A nanobody against an archaeal resolvase HTH domain-containing protein

The starting design is a 112-residue nanobody (VHH) that sits against a largely helical surface of an archaeal resolvase HTH domain-containing protein. The target sequence may represent a single domain of that protein.

Target: MSGEIIFEKRRRRKRKLMISENKVIFRKRLEHVFELPSDIAEWARKNVDILDWLVFDSPISAALRHPHSVRTLMYLLYARAQGIPIAQIAKRLDIAHEQLYRLERLLAKAGLKDTIYTLLRTKAAKEE

Starting design: EVQLVESGGGLVQAGGSLRLSCVASGITLENNLNAWYRQPPGNERDWVATIIGDNTYYADSVKGRFTVSRDNAKNTLYLQMNSLEPEDTATYYCWDIKNSIWGQGTLVTVSS

The predicted pose of the binder on its target:
């Protein structure tokens, strides 16, 4: 252990969302763990700062308490960042279209949709 | 070269005020998500405030005391810090999400 800071670390972490390999780990009331397909997990790790802010600090954070909602958000944002039609990603991941559209409407209502989508697309193009 | 440069940190007594600035060069801050984070000595960075367009958002610990703003003409992000407490002691960083860059930080020390 590195000196006198041990008992304070858990309260002041930079990120509360952790993505290691294909696993997403986060604590909202309870600790949650779920897996992502490896391509989506790789994308999510590269965008973890945006995802962490959305899940924990943003005006939509209250709607993102359950791991299903967090995973659905990652699917939506991945599809929009990659230019994949919602029908295609929903079919691939066996998830109802309406769950993805509901989160998109939530982003729009919060004034976040266009800004977040632009940032994710711009970041993806820069890395290529 | 793309840079974010914070300034305005220093030593201040509890109850005092400071205004931090973050000047961007090589990029435009308008229509971007910009944030302030802080890192107390020996600890992880904590989120402080975010500005997106005309909307602002704050951590509970600073709400009502801190105000984030952006001057697009000066390409500068600000953090007005009022009613400072010793627990606000940290290095403050500005962050630009679009370009995935952080500033070098400016130290704020609040003494009693």
């Amino acid at each position: 252990m590195s000196g006198e800071i041990i008992f304070e670390k858990r309260r002041r972490r930079k990120r509360k969302l952790m993505i290691s390999e294909n696993k997403v780990i986060f604590r909202k009331r309870l600790e949650h763990v779920f897996e992502l397909p490896s391509d989506i997990a790789e994308w999510a790790r590269k965008n973890v700062d945006i995802l962490d802010w959305l899940v924990f600090d943003s005006p939509i954070s209250a709607a993102l308490r359950h791991p299903h909602s967090v995973r659905t958000l990652m699917y939506l944002l991945y599809a929009r960042a990659q230019g994949i039609p919602i029908a295609q990603i929903a079919k691939r991941l066996d998830i109802a279209h309406e769950q993805l559209y509901r989160l998109e409407r939530l982003l729009a209502k919060a004034g976040l949709k266009d800004t977040i989508y632009t940032l994710l697309r711009t970041k993806a193009a820069k890395e290529e | 070269e793309v840079q974010l440069v914070e300034s305005g940190g220093g030593l201040v007594q509890a109850g005092g005020s400071l205004r931090l600035s973050c000047v961007a060069s090589g990029i435009t801050l308008e229509n971007n998500l910009n944030a302030w984070y802080r890192q107390p000595p020996g600890n992880e960075r904590d989120w402080v405030a975010t500005i997106i367009g005309d909307n602002t958002y704050y951590a509970d610990s600073v709400k009502g005391r801190f105000t984030v703003s952006r001057d697009n003409a000066k390409n500068t992000l600000y953090l007005q810090m009022n009613s400072l407490e010793p627990e606000d002691t940290a290095t403050y960083y500005c962050w630009d999400i679009k370009n995935s860059i952080w500033g070098q930080g400016t130290l704020v020390t609040v003494s009693s």

Every structure and every effect on binding described here comes from computational prediction, not from measurement. Residues are numbered sequentially along each chain, without an antibody numbering scheme.

The nanobody gathers L33 of CDR1 and T50 and I52 of CDR2 around the target's W53, with T50 also forming a hydrogen bond to it. Binder I52 extends to target T115, binder Y57 lies on target P59, and the framework residue W47 rests against target D57. In CDR3, W95 meets target D49, I97 touches target I50 and L119, K98 lies along that same leucine, and S100 forms a hydrogen bond with target K123. Each mutant is made from the best design so far and compared with it.

The Y57→V/S100→E change is predicted to hurt binding. Valine removes the aromatic ring that covers target P59, while glutamate replaces the small hydroxyl bonded to target K123 with a longer, charged group. A carboxylate might pair with that lysine, but the mutant has no reliable pose in which to check, and neither substitution can be blamed alone. The starting design is retained.

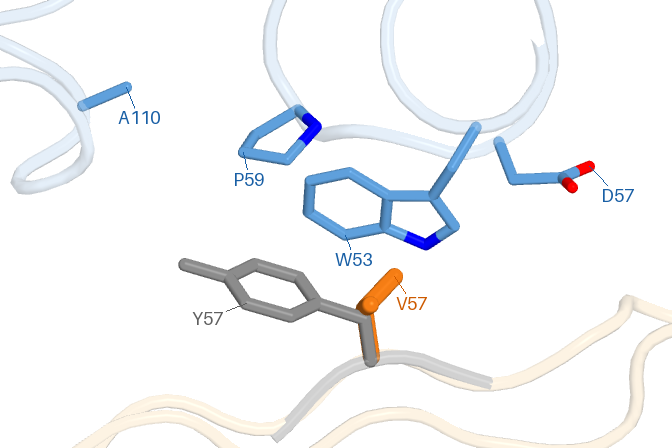
Y57→V, with the mutant laid onto the earlier pose near target W53, D57, P59 and A110; the old side chain is gray, the new one orange and the target's residues blue. Only one of the repeated predictions is pictured each time, with dashes for its possible hydrogen bonds; some don't hold up in repeat predictions, and the text doesn't count them.

When I52→F is put into the binder, predicted affinity for the target falls. Isoleucine fits against target W53 and T115, and phenylalanine keeps the hydrophobic character while adding a broad, rigid ring. The site may not accommodate that shape, although the mutant's placement is too uncertain to show a clash.

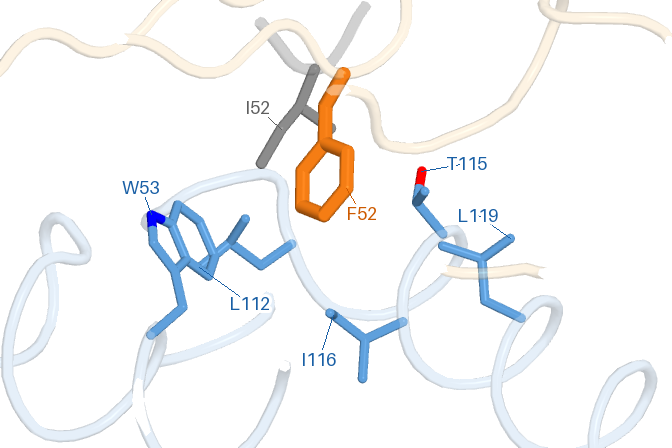
I52→F beside target W53, L112, T115, I116 and L119.

Y57→I, compared with the best design so far, is predicted to reduce affinity. The original tyrosine lies against target P59, whereas the isoleucine mutant cannot be placed with confidence. Aromatic faces often associate well with proline rings, and the results with both valine and isoleucine are consistent with a branched aliphatic group being a poor replacement.

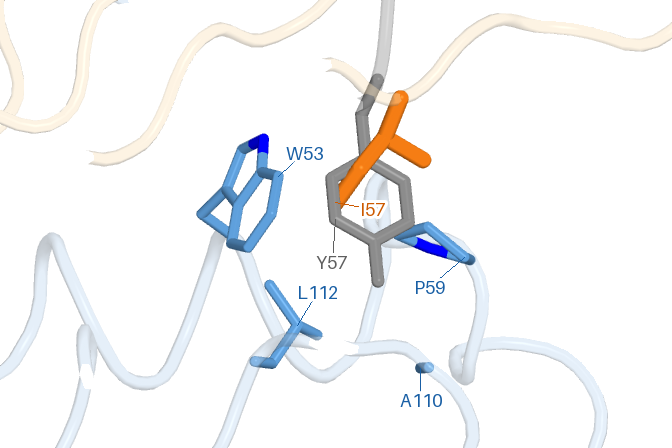
Y57→I beside target W53, P59, A110 and L112.

The N55→D change hurts modelled binding. Binder N55 has no persistent partner in the starting complex, and aspartate is almost the same shape, yet the mutant lacks a well-defined pose. The added charge or the loss of the amide's hydrogen bond donor may matter, but the contacts do not explain the result.

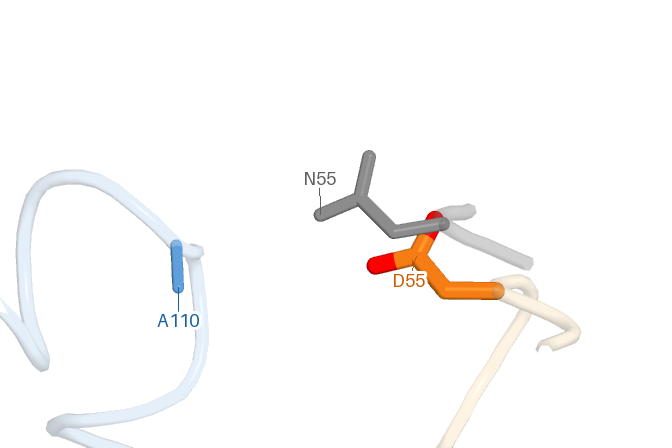
N55→D near target A110.

With T50→R/I52→A in the binder, computed affinity falls. Both original residues touch target W53, and no dependable arrangement emerges for their replacements. Arginine puts a long cation where a small hydroxyl formed a hydrogen bond, and alanine removes most of a hydrophobic side chain. Either could disturb the fit around the tryptophan.

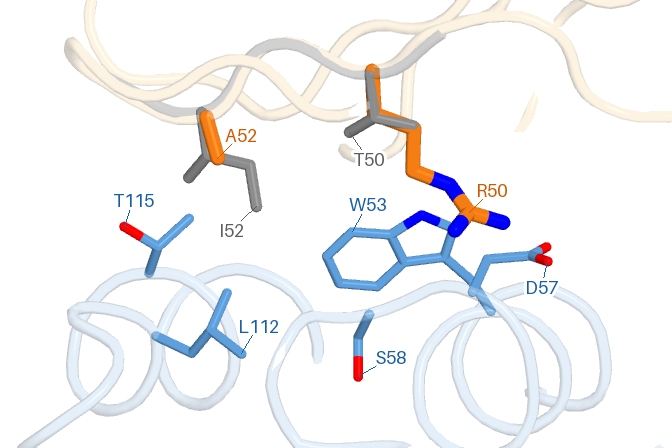
T50→R/I52→A, with the mutant laid onto the earlier pose near target W53, D57, L112 and T115.

N32→S is predicted to reduce affinity relative to the best design so far. Binder N32 only grazes target L119, and the position of the serine mutant on the target is unresolved. So marginal a contact offers little explanation for the loss.

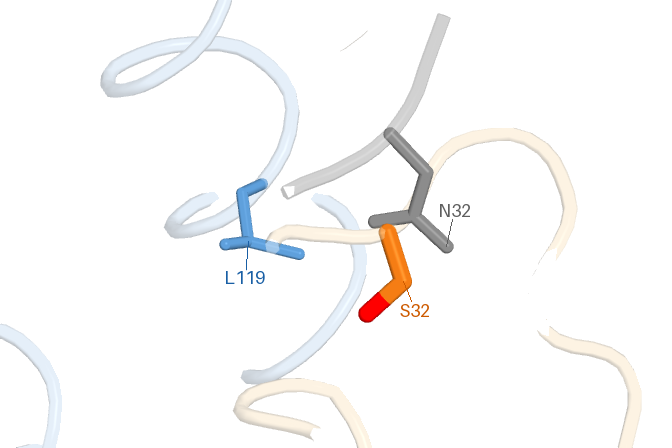
N32→S near target L119.

The I52→R change is expected to hurt binding. A compact hydrocarbon against target W53 and T115 gives way to a flexible, charged side chain, and the complex is no longer confidently modelled. Together with the phenylalanine and alanine mutants, this suggests that the site prefers a nonpolar group of moderate size. The starting design remains the best so far.

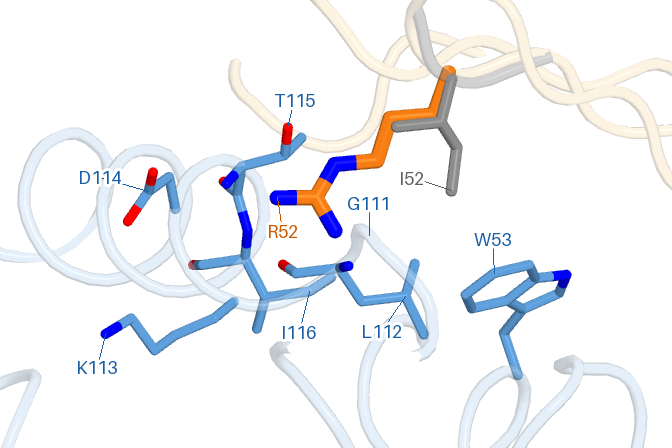
I52→R, with the mutant laid onto the earlier pose near target W53 and the stretch from G111 to I116.

When K98→L is put into the binder, predicted affinity rises. Lysine touches only target L119, while leucine keeps that contact and also reaches target T122 and K123. The methyl group of threonine and the methylene chain of lysine offer nonpolar surface, which leucine probably covers well. Removing a positive charge near target K123 may also help. L98 is carried forward.

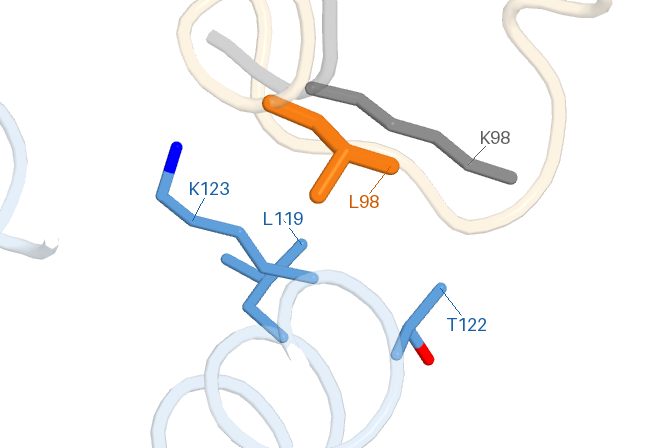
K98→L, with the old binder laid onto the new pose beside target L119, T122 and K123.

N99→M, compared with the best design so far, is predicted to preserve affinity. In the L98 design, binder N99 forms a hydrogen bond with target K126, and methionine gives this up without finding a lasting contact of its own. The bond seems to be worth little, as is common where water competes for the partners. N99 stays.

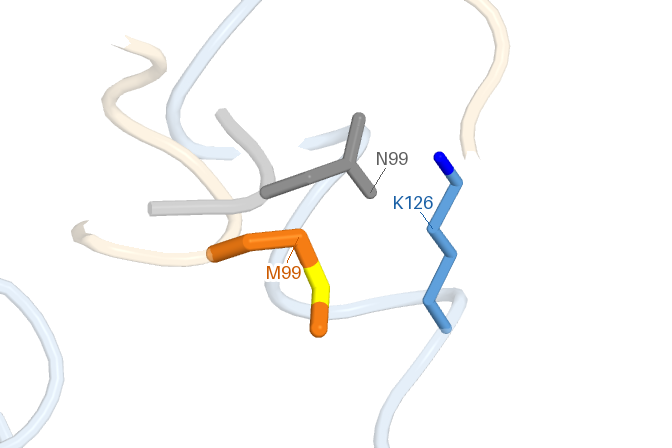
N99→M near target K126.

The I97→Y change greatly helps predicted binding. At this stage the isoleucine contacts target D49 and I50. Tyrosine lies against target I50, L119 and K123, forms a hydrogen bond with target N47, and makes a backbone hydrogen bond with K123. Its larger ring appears to suit a site spanning two helical stretches of the target.

The whole pose also shifts, so the gain may not be purely local. Binder L33 trades contact with target W53 for I50, binder S100 regains its hydrogen bond to target K123, and binder Y37 loses one to target D57. Y97 joins L98 in the best design so far.

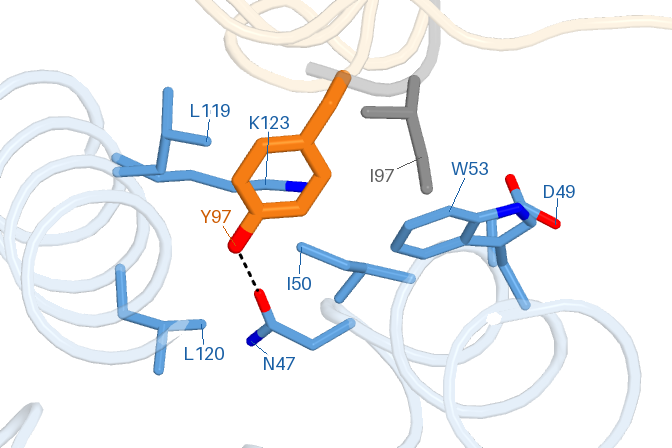
I97→Y among target N47, D49, I50, W53, L119 and K123.

With L33→M in the binder, computed affinity rises. Leucine touches target I50 and L119 in the shifted pose, and methionine holds both while recovering contact with target W53. Its longer, unbranched side chain probably follows this hydrophobic surface more easily, and its polarizable sulfur is generally a good neighbor for aromatic rings. M33 is kept.

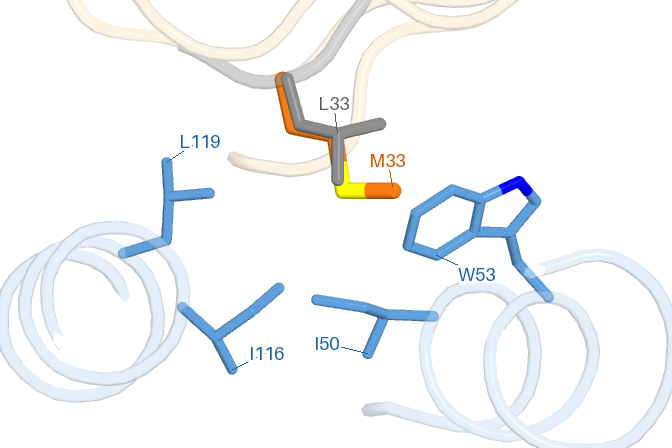
L33→M beside target I50, W53, I116 and L119.

M33→L/T56→L is predicted to reduce affinity relative to the best design so far. Leucine at binder position 33 retains target I50 and L119 but loses W53, while position 56 has no stable contact as either threonine or leucine. The reversal at 33 is the likelier cause, since the preceding mutant isolates that exchange, though an effect of L56 cannot be excluded.

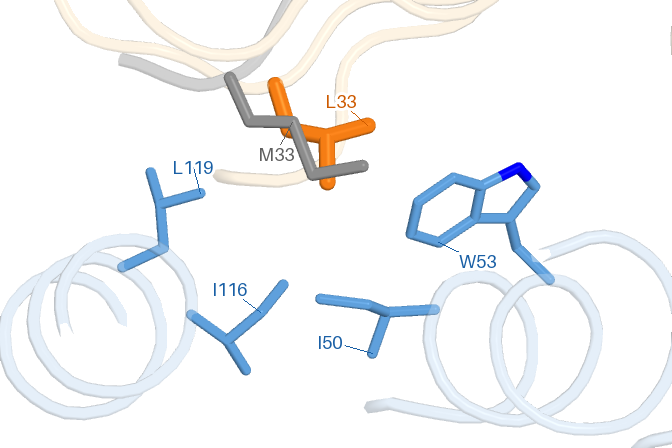
M33→L beside target I50, W53, I116 and L119.

The M33→F/T50→L change hurts modelled binding. Phenylalanine reaches the same target residues as methionine, namely I50, W53 and L119. Leucine at binder position 50 still touches target W53 but cannot make threonine's hydrogen bond. Nearby, binder I52 moves from target W53 to I116, and binder N55 gains a hydrogen bond to the backbone of target G111. The missing hydroxyl or the stiffer ring could account for the loss, and this pair does not separate them. Neither is adopted.

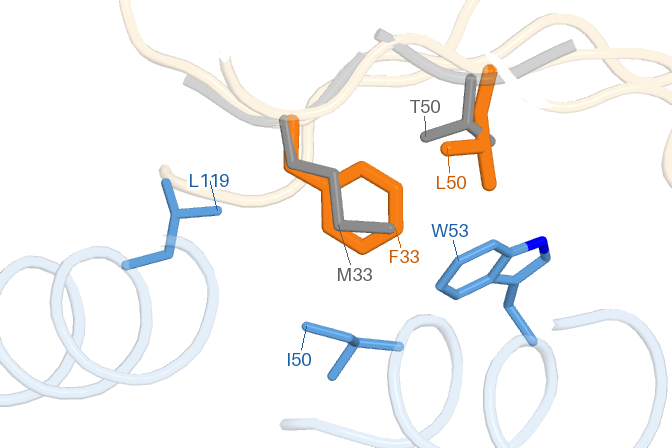
M33→F/T50→L beside target I50, W53 and L119.

When N32→S/W95→H is put into the binder, predicted affinity rises. Serine, like asparagine, only brushes target L119. Histidine keeps the hydrogen bond that tryptophan makes to target D49 but gives up the packing against it. Elsewhere, binder N55 and Y57 gain hydrogen bonds to the backbone of target G111 and A110, respectively, and binder I52 exchanges target W53 for I116. Binder M33 loses contact with target I50, and binder Y97 loses its bond to target N47.

A smaller polar ring beside the aspartate may let CDR2 settle against the target backbone. N32→S alone was unfavorable in the starting design, which hints that histidine is responsible, but that was a different background and W95→H is not tested alone. Both substitutions are carried forward.

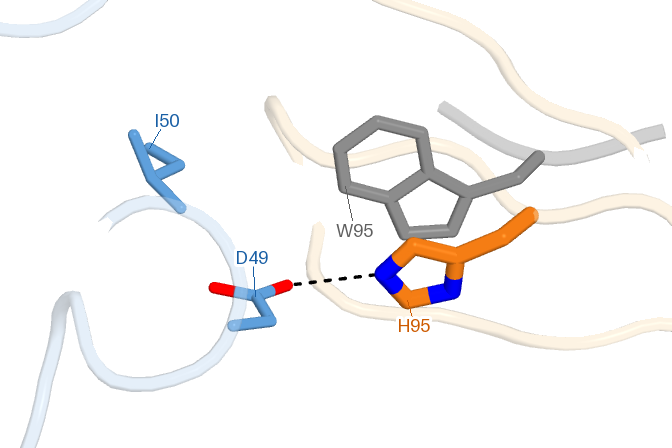
W95→H beside target D49 and I50.

N99→Q, compared with the best design so far, is predicted to leave affinity about the same. Glutamine carries the amide farther out by a methylene group, and the hydrogen bond to target K126 dwindles to a glancing contact. As with methionine, losing this bond appears to cost little. N99 is again retained.

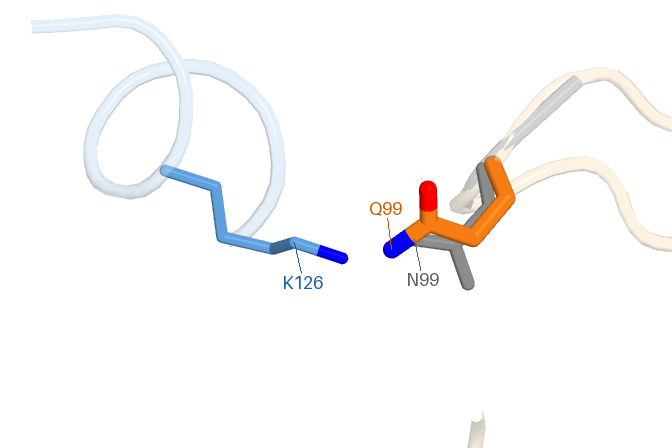
N99→Q near target K126.

The N55→L/Y97→V change severely hurts predicted binding. Leucine cannot reproduce the asparagine's hydrogen bond to the backbone of target G111, and it only skims target G111 and T115. Tyrosine by now covers target D49, I50 and W53 and has its backbone bond with K123, whereas valine retains only I50. Binder I52 also slips from target I116 back to W53. The large loss plausibly reflects the weakening of CDR2 and CDR3 contacts together, and the mutant is set aside.

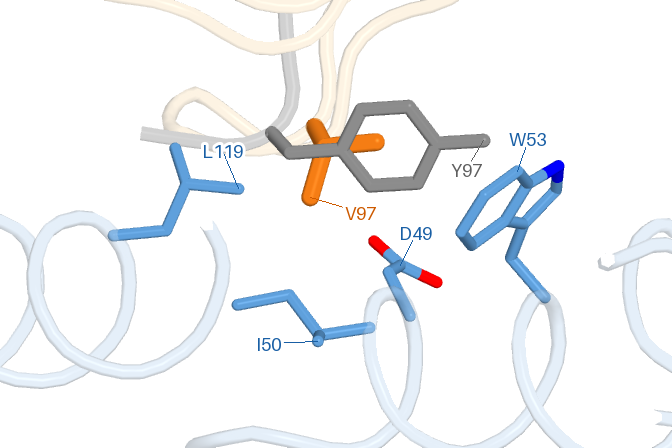
Y97→V beside target D49, I50, W53 and L119.

With Y97→I in the binder, computed affinity falls. Isoleucine still touches target D49, I50 and W53, but the backbone hydrogen bond with target K123 passes to binder L98, which loses contact with target T122 and K126. Binder M33 gains target I116, while binder I52 leaves it for W53. Tyrosine's advantage therefore seems to lie partly in how it positions its neighbors, and Y97 stays.

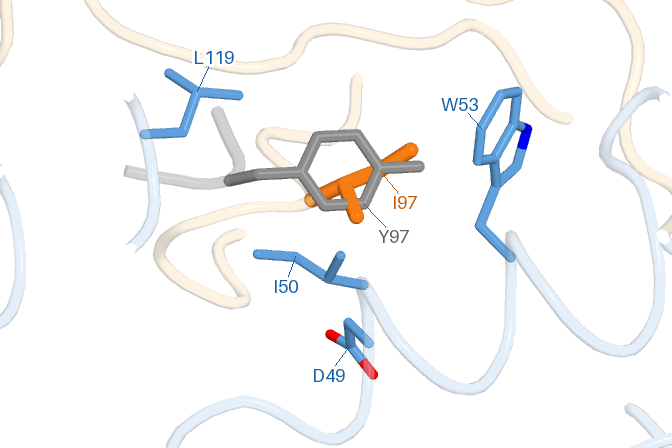
Y97→I beside target D49, I50, W53 and L119.

The best design overall carries N32→S/L33→M/W95→H/I97→Y/K98→L. It is predicted to bind far better than the starting design, and its interface is confidently modelled.

Final design: EVQLVESGGGLVQAGGSLRLSCVASGITLENSMNAWYRQPPGNERDWVATIIGDNTYYADSVKGRFTVSRDNAKNTLYLQMNSLEPEDTATYYCHDYLNSIWGQGTLVTVSS

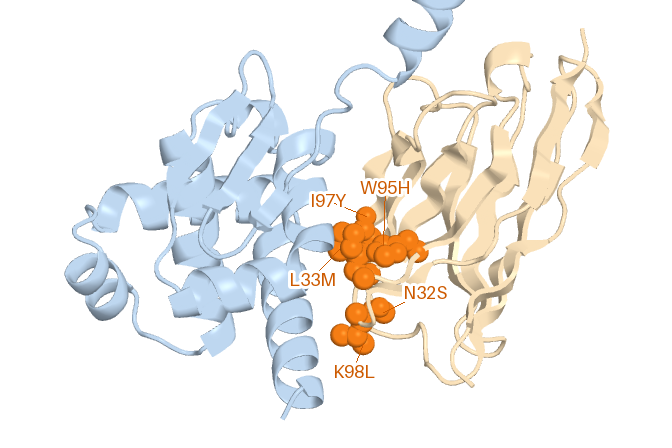
The whole final complex, with the target pale blue, the binder pale orange and the side chains that differ from the start shown as orange spheres.

The predictions favor a binder that surrounds target W53 and covers the neighboring nonpolar surface at I50 and L119. Tyrosine at binder position 97 gives the largest single gain, flexible methionine is preferred to leucine at 33, and leucine is preferred to lysine at 98, where it follows the target helix from L119 to K126. Binder W47 and the small, hydrogen-bonding T50 also flank the target tryptophan, while a medium-sized aliphatic residue at 52 fits against target T115 and I116.

Around this center, the favored design has polar groups with specific partners. Binder Y57 covers target P59 and, with binder N55, bonds to the target backbone at A110 and G111, while binder H95 and S100 bond to target D49. Binder position 99 tolerates both replacements tried. The predictions argue against branched aliphatic residues in place of the tyrosines at 57 and 97, a bulky ring or a positive charge at 52, and aspartate at 55. Less directly, because the evidence comes from double mutants, they also discourage larger side chains at 50 and a nonpolar one at 55.